How can a small protein fit a surface where arginines and acidic side chains lie among nonpolar groups on exposed loops? Covering a nonpolar group is generally favorable, but burying a neighboring charge without a partner is costly. This is the problem that a site on an Imm26 family immunity protein from Tessaracoccus caeni poses for a 91-residue minibinder.

Target sequence: MGDWFAVPLWGDAGWAVGVVARGRGAVVVGYFFGPPRTEVPRLEDVAGYRPEDAVLSGAFGFLGFKGGSWRILGRLPDWDPVLWPMPRFFRDEPITGRVFESFYSEKSPRRFLGERRVSSEEAKGGASDGLMGAEYVEIKLAKLLGVESAGGASR

Starting binder: MSEELPPEDKKIAYALADKGKPNYEEMREALKELREKYGDEIGKKEALIALKFYFPDYKEFIFEIDKESNVLNTNLMSGDKPPILIRFKLD

The two are predicted to dock like this:
């Protein structure tokens, strides 16, 4: 919690940064930021980011760190979990098209607390509910940061 | 991810696939039946087989049971497609 890290952008397109907002172990919740960088960023390069600056957020696996190229940068001394909330999570049902907001415990971010049906409009800009793999994050960030051919972003 | 199943277990998986794209309720009921008959490990294999027919572009499937809320979270993961979460109430 509070660890900043570097993410390789798909296709050797540079680096982005992210922060772990909640959780520890195999699945964590966090935020990812641009701009794209040509070199692995240093910890001091991540000062001043806020959750509102994120281009992508959600739950993701730790395999990028253990079996991949993701790099832990460290923790800033002014880390405050109050300033880094859980994202709002939204789930699309594939068959019905219904949209739900999902609620999880802040202390145990994979502990499901409940869901409520919402409109597609209310879900705009929120995190997609579900697990993001390392490859998906690397591809999605490259698209969102404009260093790969443009594609539609989901949620 | 594919493991061979006994012939009688494959019959249930193919009956699910033979219906085409089953609706959410039909998939939930079939998964409950398989889990009741064969336990969690077999139910996960049958769910995987059914999900591969319905979502062929998704290559990795992770099942999470939350015992307090009694739900099965089925995470469908792809390298280039957004994650899908299908939540099944187990009671």
């Amino acid at each position: 919690m509070g660890d900043w890290f570097a993410v390789p952008l798909w296709g050797d397109a540079g680096w982005a940064v992210g922060v772990v907002a909640r959780g520890r172990g195999a699945v964590v919740v966090g935020y990812f930021f641009g701009p794209p960088r040509t070199e692995v960023p240093r910890l001091e390069d991540v000062a001043g980011y806020r959750p509102e600056d994120a281009v992508l957020s959600g739950a993701f696996g730790f395999l990028g760190f253990k079996g991949g190229s993701w790099r832990i940068l460290g923790r800033l001394p002014d880390w405050d979990p109050v300033l880094w909330p859980m994202p709002r999570f939204f789930r699309d049902e594939p068959i019905t098209g219904r949209v739900f907001e999902s609620f999880y415990s802040e202390k145990s971010p994979r502990r499901f607390l409940g869901e409520r049906r919402v409109s597609s409009e209310e879900a705009k800009g929120g995190a997609s509910d579900g697990l993001m793999g390392a490859e998906y994050v690397e591809i999605k960030l490259a698209k969102l940061l404009g260093v790969e051919s443009a594609g539609g972003a989901s949620r | 991810m594919s493991e061979e199943l006994p012939p009688e277990d494959k019959k249930i998986a193919y009956a699910l696939a033979d219906k085409g794209k089953p609706n959410y309720e039909e998939m939930r009921e079939a998964l409950k039946e398989l889990r009741e008959k064969y336990g969690d490990e077999i139910g996960k294999k049958e769910a995987l087989i059914a999900l591969k027919f319905y979502f062929p572009d998704y290559k990795e499937f992770i099942f999470e049971i939350d015992k307090e809320s009694n739900v099965l979270n089925t995470n469908l993961m792809s390298g280039d497609k957004p994650p899908i979460l299908i939540r099944f109430k187990l009671d």

All structures and outcomes are computed rather than measured, with each change judged by how a structure predictor scores the interface. Each variant is made from and compared with the reference, the best design so far. Residues belong to the binder unless marked as the target's.

Problem: What does D66Q/G79M/L85E do to the starting design?

Solution: The modelled interface deteriorates, and no reliable pose emerges. In the reference, Asp66 forms a salt bridge with target Arg111 and a hydrogen bond to the backbone of target Phe112, while Gly79 grazes a target helix. Leu85 rests against target Arg91 and Asp129, so glutamate there may be repelled by the aspartate, although its effect is not isolated.

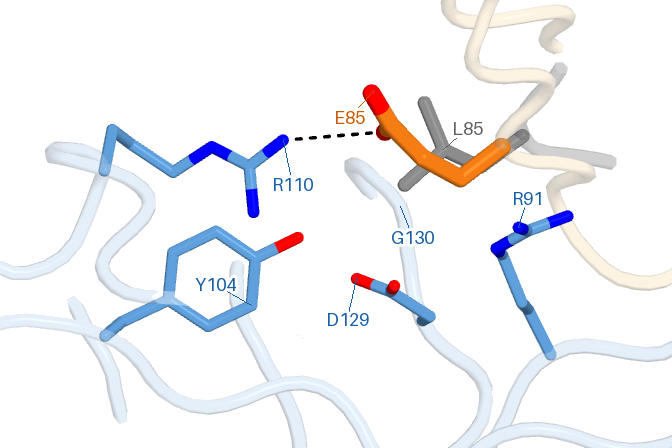
L85E is shown with target Arg91 and Asp129, with the old side chain gray, the new one orange and target residues blue. Dashes in these pictures mark polar contacts in a single prediction; the discussion ignores those that don't recur across predictions.

Problem: How does Y54F/E64Y/S69G fare?

Solution: It is far inferior by the score, and its placement is uncertain. The replacements remove the charge that pairs Glu64 with target Arg110, a light touch of Ser69 on target Phe112, and the hydroxyl of Tyr54, which has no steady target contact. These contacts do not reveal which change matters.

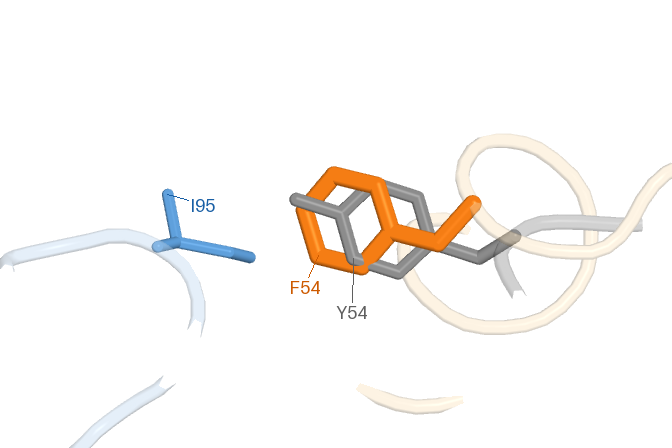
Y54F is overlaid on the reference pose near target Ile95.

Problem: What follows from E68M/V71S/R87E?

Solution: The variant scores as inferior, with no dependable pose. In the reference, Glu68 lies against target Arg111 and Val71 against target Phe112. Arg87, on the third strand, hydrogen-bonds to target Ser102 and Tyr104 and forms salt bridges with target Glu115 and Asp129. Reversing its charge plausibly creates more repulsion from those acids than it relieves near target Arg91.

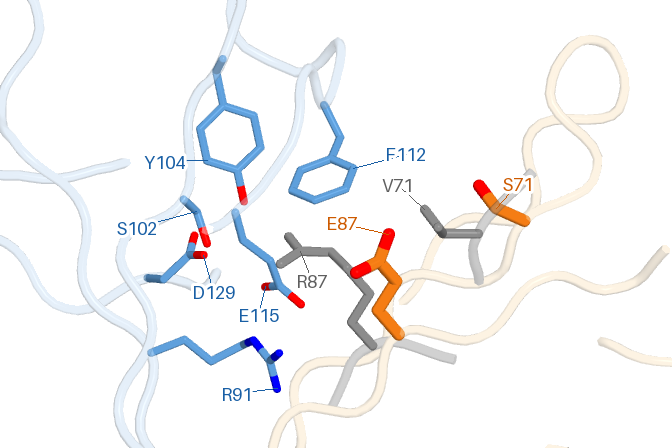
R87E and V71S are overlaid on the reference pose with target Arg91, Phe112, Glu115 and Asp129.

Problem: How does Y54P/G79E/K81I compare with the reference?

Solution: It is inferior by the score. Loop residues Gly79 and Lys81 only brush the target around its Tyr136, and the new contacts cannot be read reliably. Proline at 54 may disturb the third helix, or the loop may need glycine's flexibility.

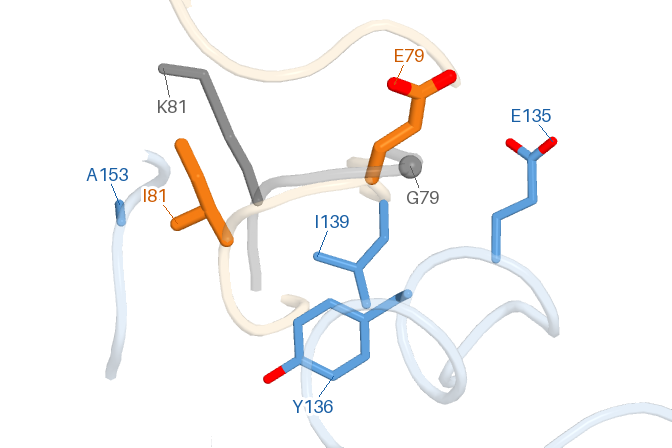
G79E and K81I appear with target Glu135, Tyr136 and Ile139.

Problem: What is the effect of N75S/K81F?

Solution: The modelled interface deteriorates and the pose becomes uncertain. Asn75, on the second strand, sits against target Leu131 in the reference. Shortening it could loosen that fit, but the ring introduced at peripheral position 81 could also be responsible.

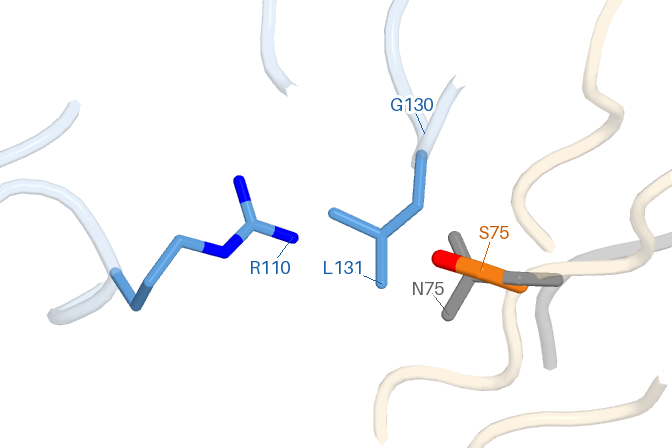
N75S is shown beside target Arg110, Gly130 and Leu131.

Problem: What happens with Y24H/V71F/P83A?

Solution: The modelled interface deteriorates sharply, leaving no trustworthy pose. Tyr24 makes only glancing contact in the reference, but Pro83 nestles against target Gly130, Leu131, Met132 and Tyr136. Alanine would offer less surface and rigidity there, while phenylalanine at 71 might crowd target Phe112.

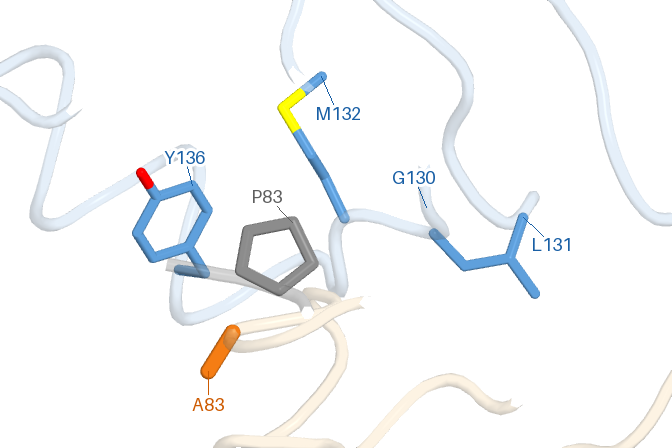
P83A is overlaid on the reference pose among target Gly130, Leu131, Met132 and Tyr136.

Problem: Where does M77L/P82Y stand?

Solution: By the score it is inferior. Met77 leans on target Leu131 in the reference, and Pro82 skims target Tyr136. Losing proline may loosen the loop, though without a reliable pose this is conjecture.

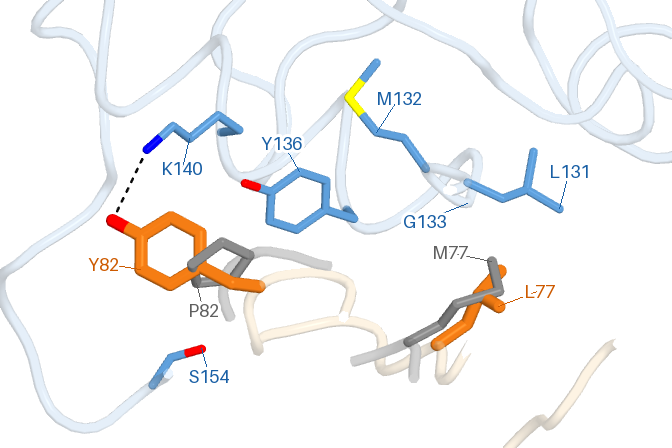
M77L and P82Y are drawn with target Leu131, Met132 and Tyr136.

Problem: What does E33K/A47L/F53K do?

Solution: The modelled interface improves, and this variant becomes the reference. Position 33 lies in the second helix and positions 47 and 53 in the third, none in steady contact with the target before or after. Altered helix packing or overall charge may contribute, but direct contacts offer no explanation.

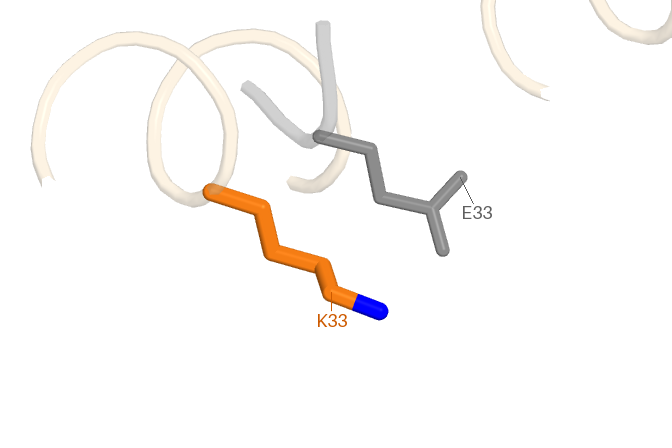
E33K is shown with no target residue near enough to draw.

Problem: How does Y24V/N75V fare?

Solution: It is far inferior by the score and cannot be placed with confidence. In the current reference, Tyr24 lies along the target loop region from Glu93 to Thr96 and hydrogen-bonds to the backbone of target Pro94. Valine lacks that reach, and at 75 it substitutes a branched nonpolar group for the amide beside target Leu131. Either change could spoil the fit.

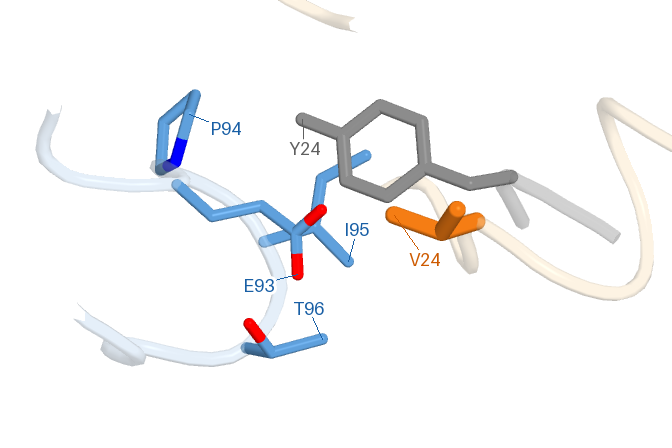
Y24V appears with target Glu93, Pro94, Ile95 and Thr96.

Problem: What comes of V71S/D80T?

Solution: The modelled interface deteriorates greatly, and the pose is unreliable. Asp80 scarcely reaches target Tyr136 and Ile139, whereas Val71 presses against target Phe112. Small, polar serine is probably a poor partner for that ring, though V71S is again accompanied by another change.

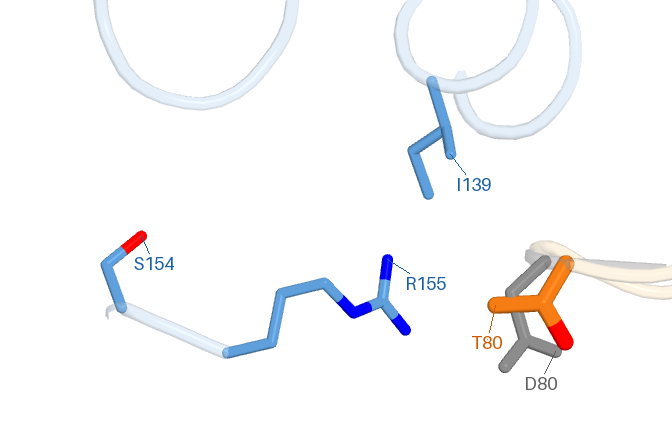
D80T is shown with target Ile139, Ser154 and Arg155.

Problem: How does P6T/E26K/D91S compare?

Solution: It is superior by the score and is carried forward as the reference. Neither the old nor the new residues hold a target contact, whether in the terminal loops (6 and 91) or the second helix (26). The binder loses two acids and gains a lysine, so a longer-range charge effect is possible.

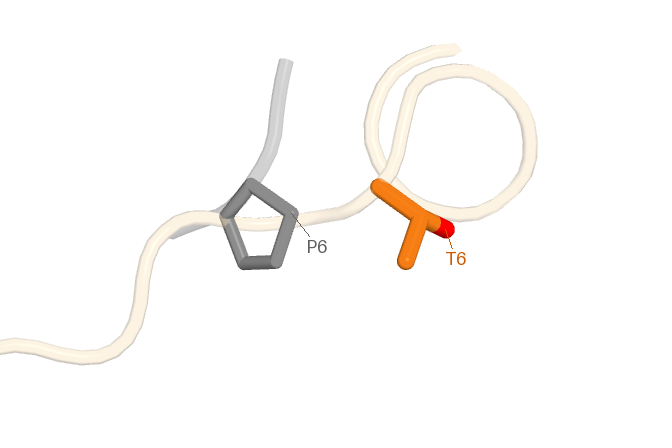
P6T is shown without target residues, as none lies close.

Problem: What is the effect of P22E/F55N?

Solution: The variant scores as far inferior, with no settled pose. In the reference, loop residues Pro22 and Phe55 cover target Ile95 and Pro94, respectively. Charged or polar replacements presumably suit this nonpolar patch poorly.

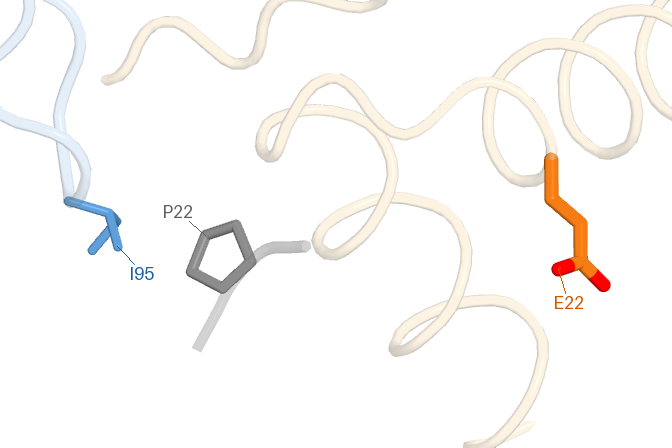
P22E is overlaid on the reference pose beside target Ile95.

Problem: What happens with N75E/S78L/K81W?

Solution: The modelled interface deteriorates steeply, and its geometry is uncertain. Glutamate puts a charge where Asn75 meets nonpolar target Leu131, which may be costly. Ser78 and Lys81 merely graze target Tyr136, and bulky nonpolar groups there do not rescue the variant.

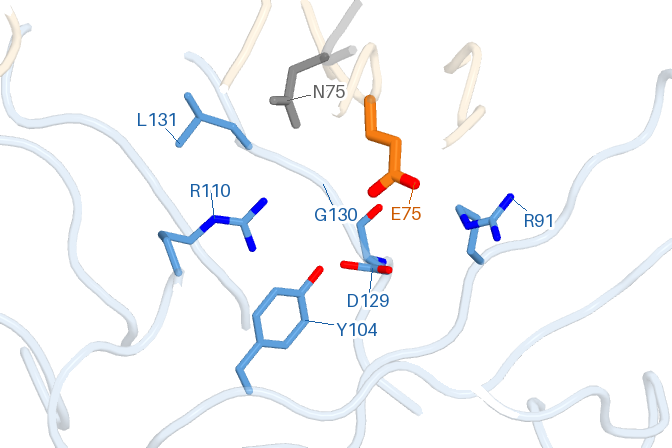
N75E is drawn with target Arg110, Asp129 and Leu131.

Problem: Where does E68Y/S69I/P83Y stand?

Solution: It is far inferior by the score, with no credible placement. In the reference, Glu68 contacts target Arg111 and Ser69 lightly touches target Phe112. Tyrosine may be too large for the niche Pro83 occupies by target Leu131 and Tyr136, but the three effects cannot be separated.

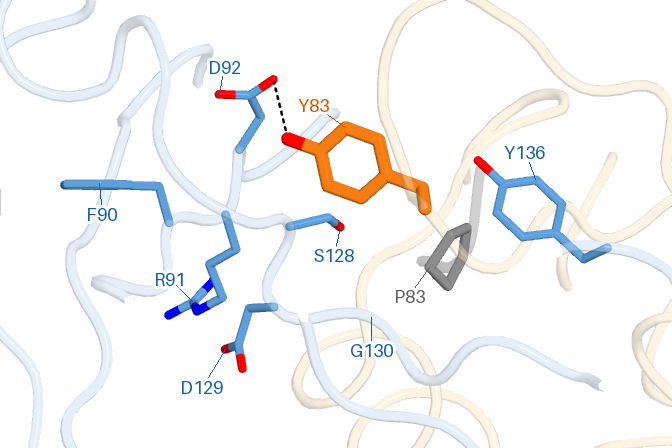
P83Y appears with target Arg91, Asp129, Gly130 and Tyr136.

Problem: What follows from P7E/P22T/N75S?

Solution: The modelled interface deteriorates greatly. Position 7 stays out of contact, and Ser75 still meets target Leu131, but Thr22 loses proline's hold on target Ile95. Nearby, Tyr24 loses target Glu93 and Thr96 and its hydrogen bond to target Pro94, while Pro83 gains target Ser128. This suggests that Pro22 helps position its region, although a cost from N75S remains possible.

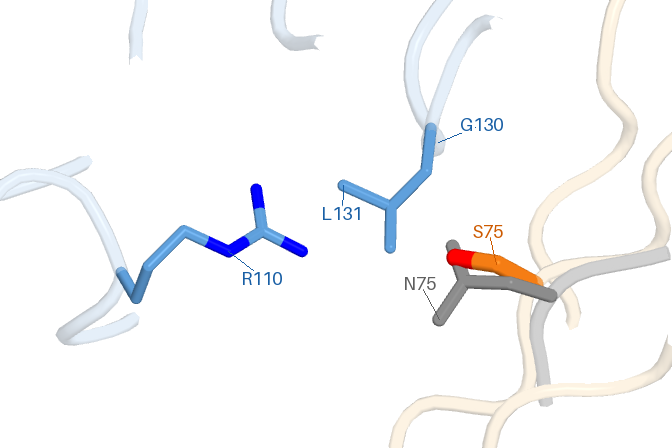
N75S is shown near target Arg110, Gly130 and Leu131.

Problem: How does G43M/N73D fare?

Solution: The score rates it superior, making it the new reference. Neither position, in the third helix and second strand respectively, steadily touches the target before or after. Elsewhere, Met27 and Ile86 gain contact with target Ile95, while Tyr24 gives up target Glu93 and Pro94, hydrogen bond included. A shift toward fuller coverage of the isoleucine may explain the gain.

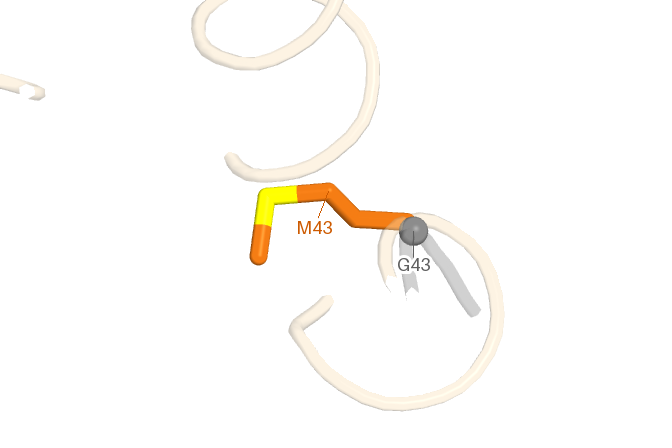
G43M is shown with no target residue within drawing distance.

Problem: What does T6S/E64M/M77F do?

Solution: The score is essentially unchanged, and the reference stays. Position 6 remains out of contact, Met64 loses the salt bridge to target Arg110, and both Met64 and Phe77 only skim target Leu131. The bridge and the closer fit of Met77 appear dispensable in this combination.

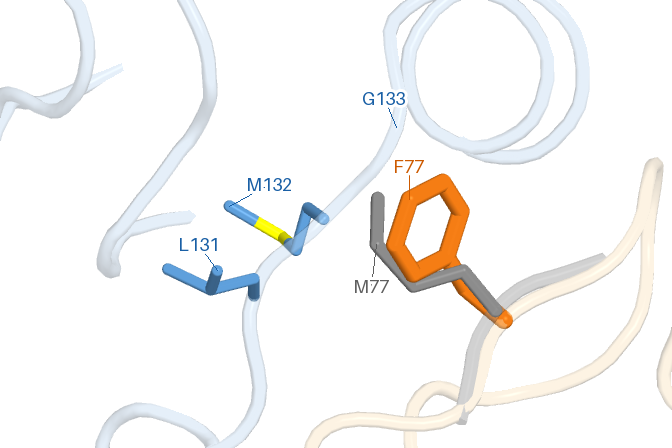
M77F appears with target Leu131, Met132 and Gly133.

Problem: What is the effect of K59I/E64K?

Solution: The modelled interface holds about level, so the reference is kept. On the first strand, position 59 has no steady contact either way, and Lys64 trades the salt bridge with target Arg110 for a hydrogen bond to that residue's backbone. This position seems not to need a negative charge.

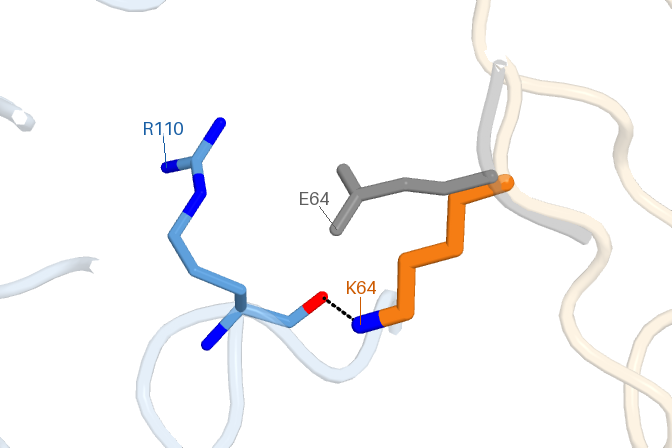
E64K is shown beside target Arg110.

The best design overall carries P6T/E26K/E33K/G43M/A47L/F53K/N73D/D91S. It is far superior to the start by the score, and its interface is predicted with confidence.

Final binder: MSEELTPEDKKIAYALADKGKPNYEKMREALKKLREKYGDEIMKKELLIALKKYFPDYKEFIFEIDKESNVLDTNLMSGDKPPILIRFKLS

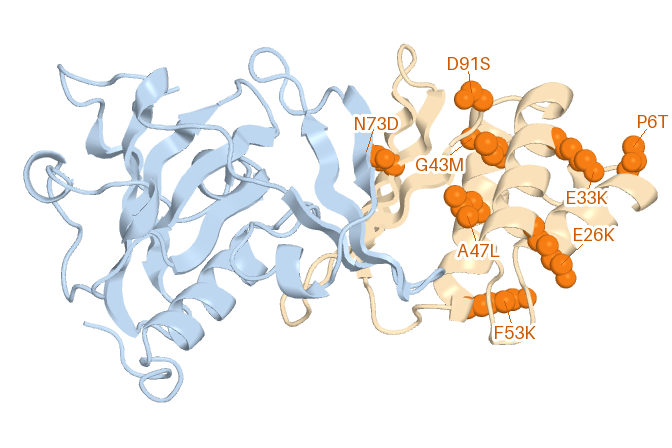
The final complex shows the target in pale blue and the binder in pale orange, with side chains that differ from the start as orange spheres.

The predictions favor nonpolar cover for the target's loops: Pro22, Met27, Phe55, Ile84 and Ile86 around target Pro94 and Ile95, with Tyr24 alongside; a medium-sized Val71 on target Phe112; and compact Pro83 by target Leu131 and Tyr136. Neutral Asn75 both touches target Leu131 and hydrogen-bonds to its backbone, while Leu85 lies against target Arg91 and Asp129. Among polar contacts, Arg87 and Lys89 pair with target Glu115, Arg87 also bonds to target Ser102 and Tyr104, Glu68 pairs with target Arg111, and Asp66 bonds to the backbone of target Phe112.

Because replacements come in groups, the needs of single positions remain inferences. The predictions disfavor variants that put acids at 75, 85 or 87, put polar groups at 22, 55 or 71, or replace Pro83, while they tolerate methionine or lysine at 64. They favor keeping the contact face intact and varying the residues that support it, since every gain comes from positions with no steady target contact.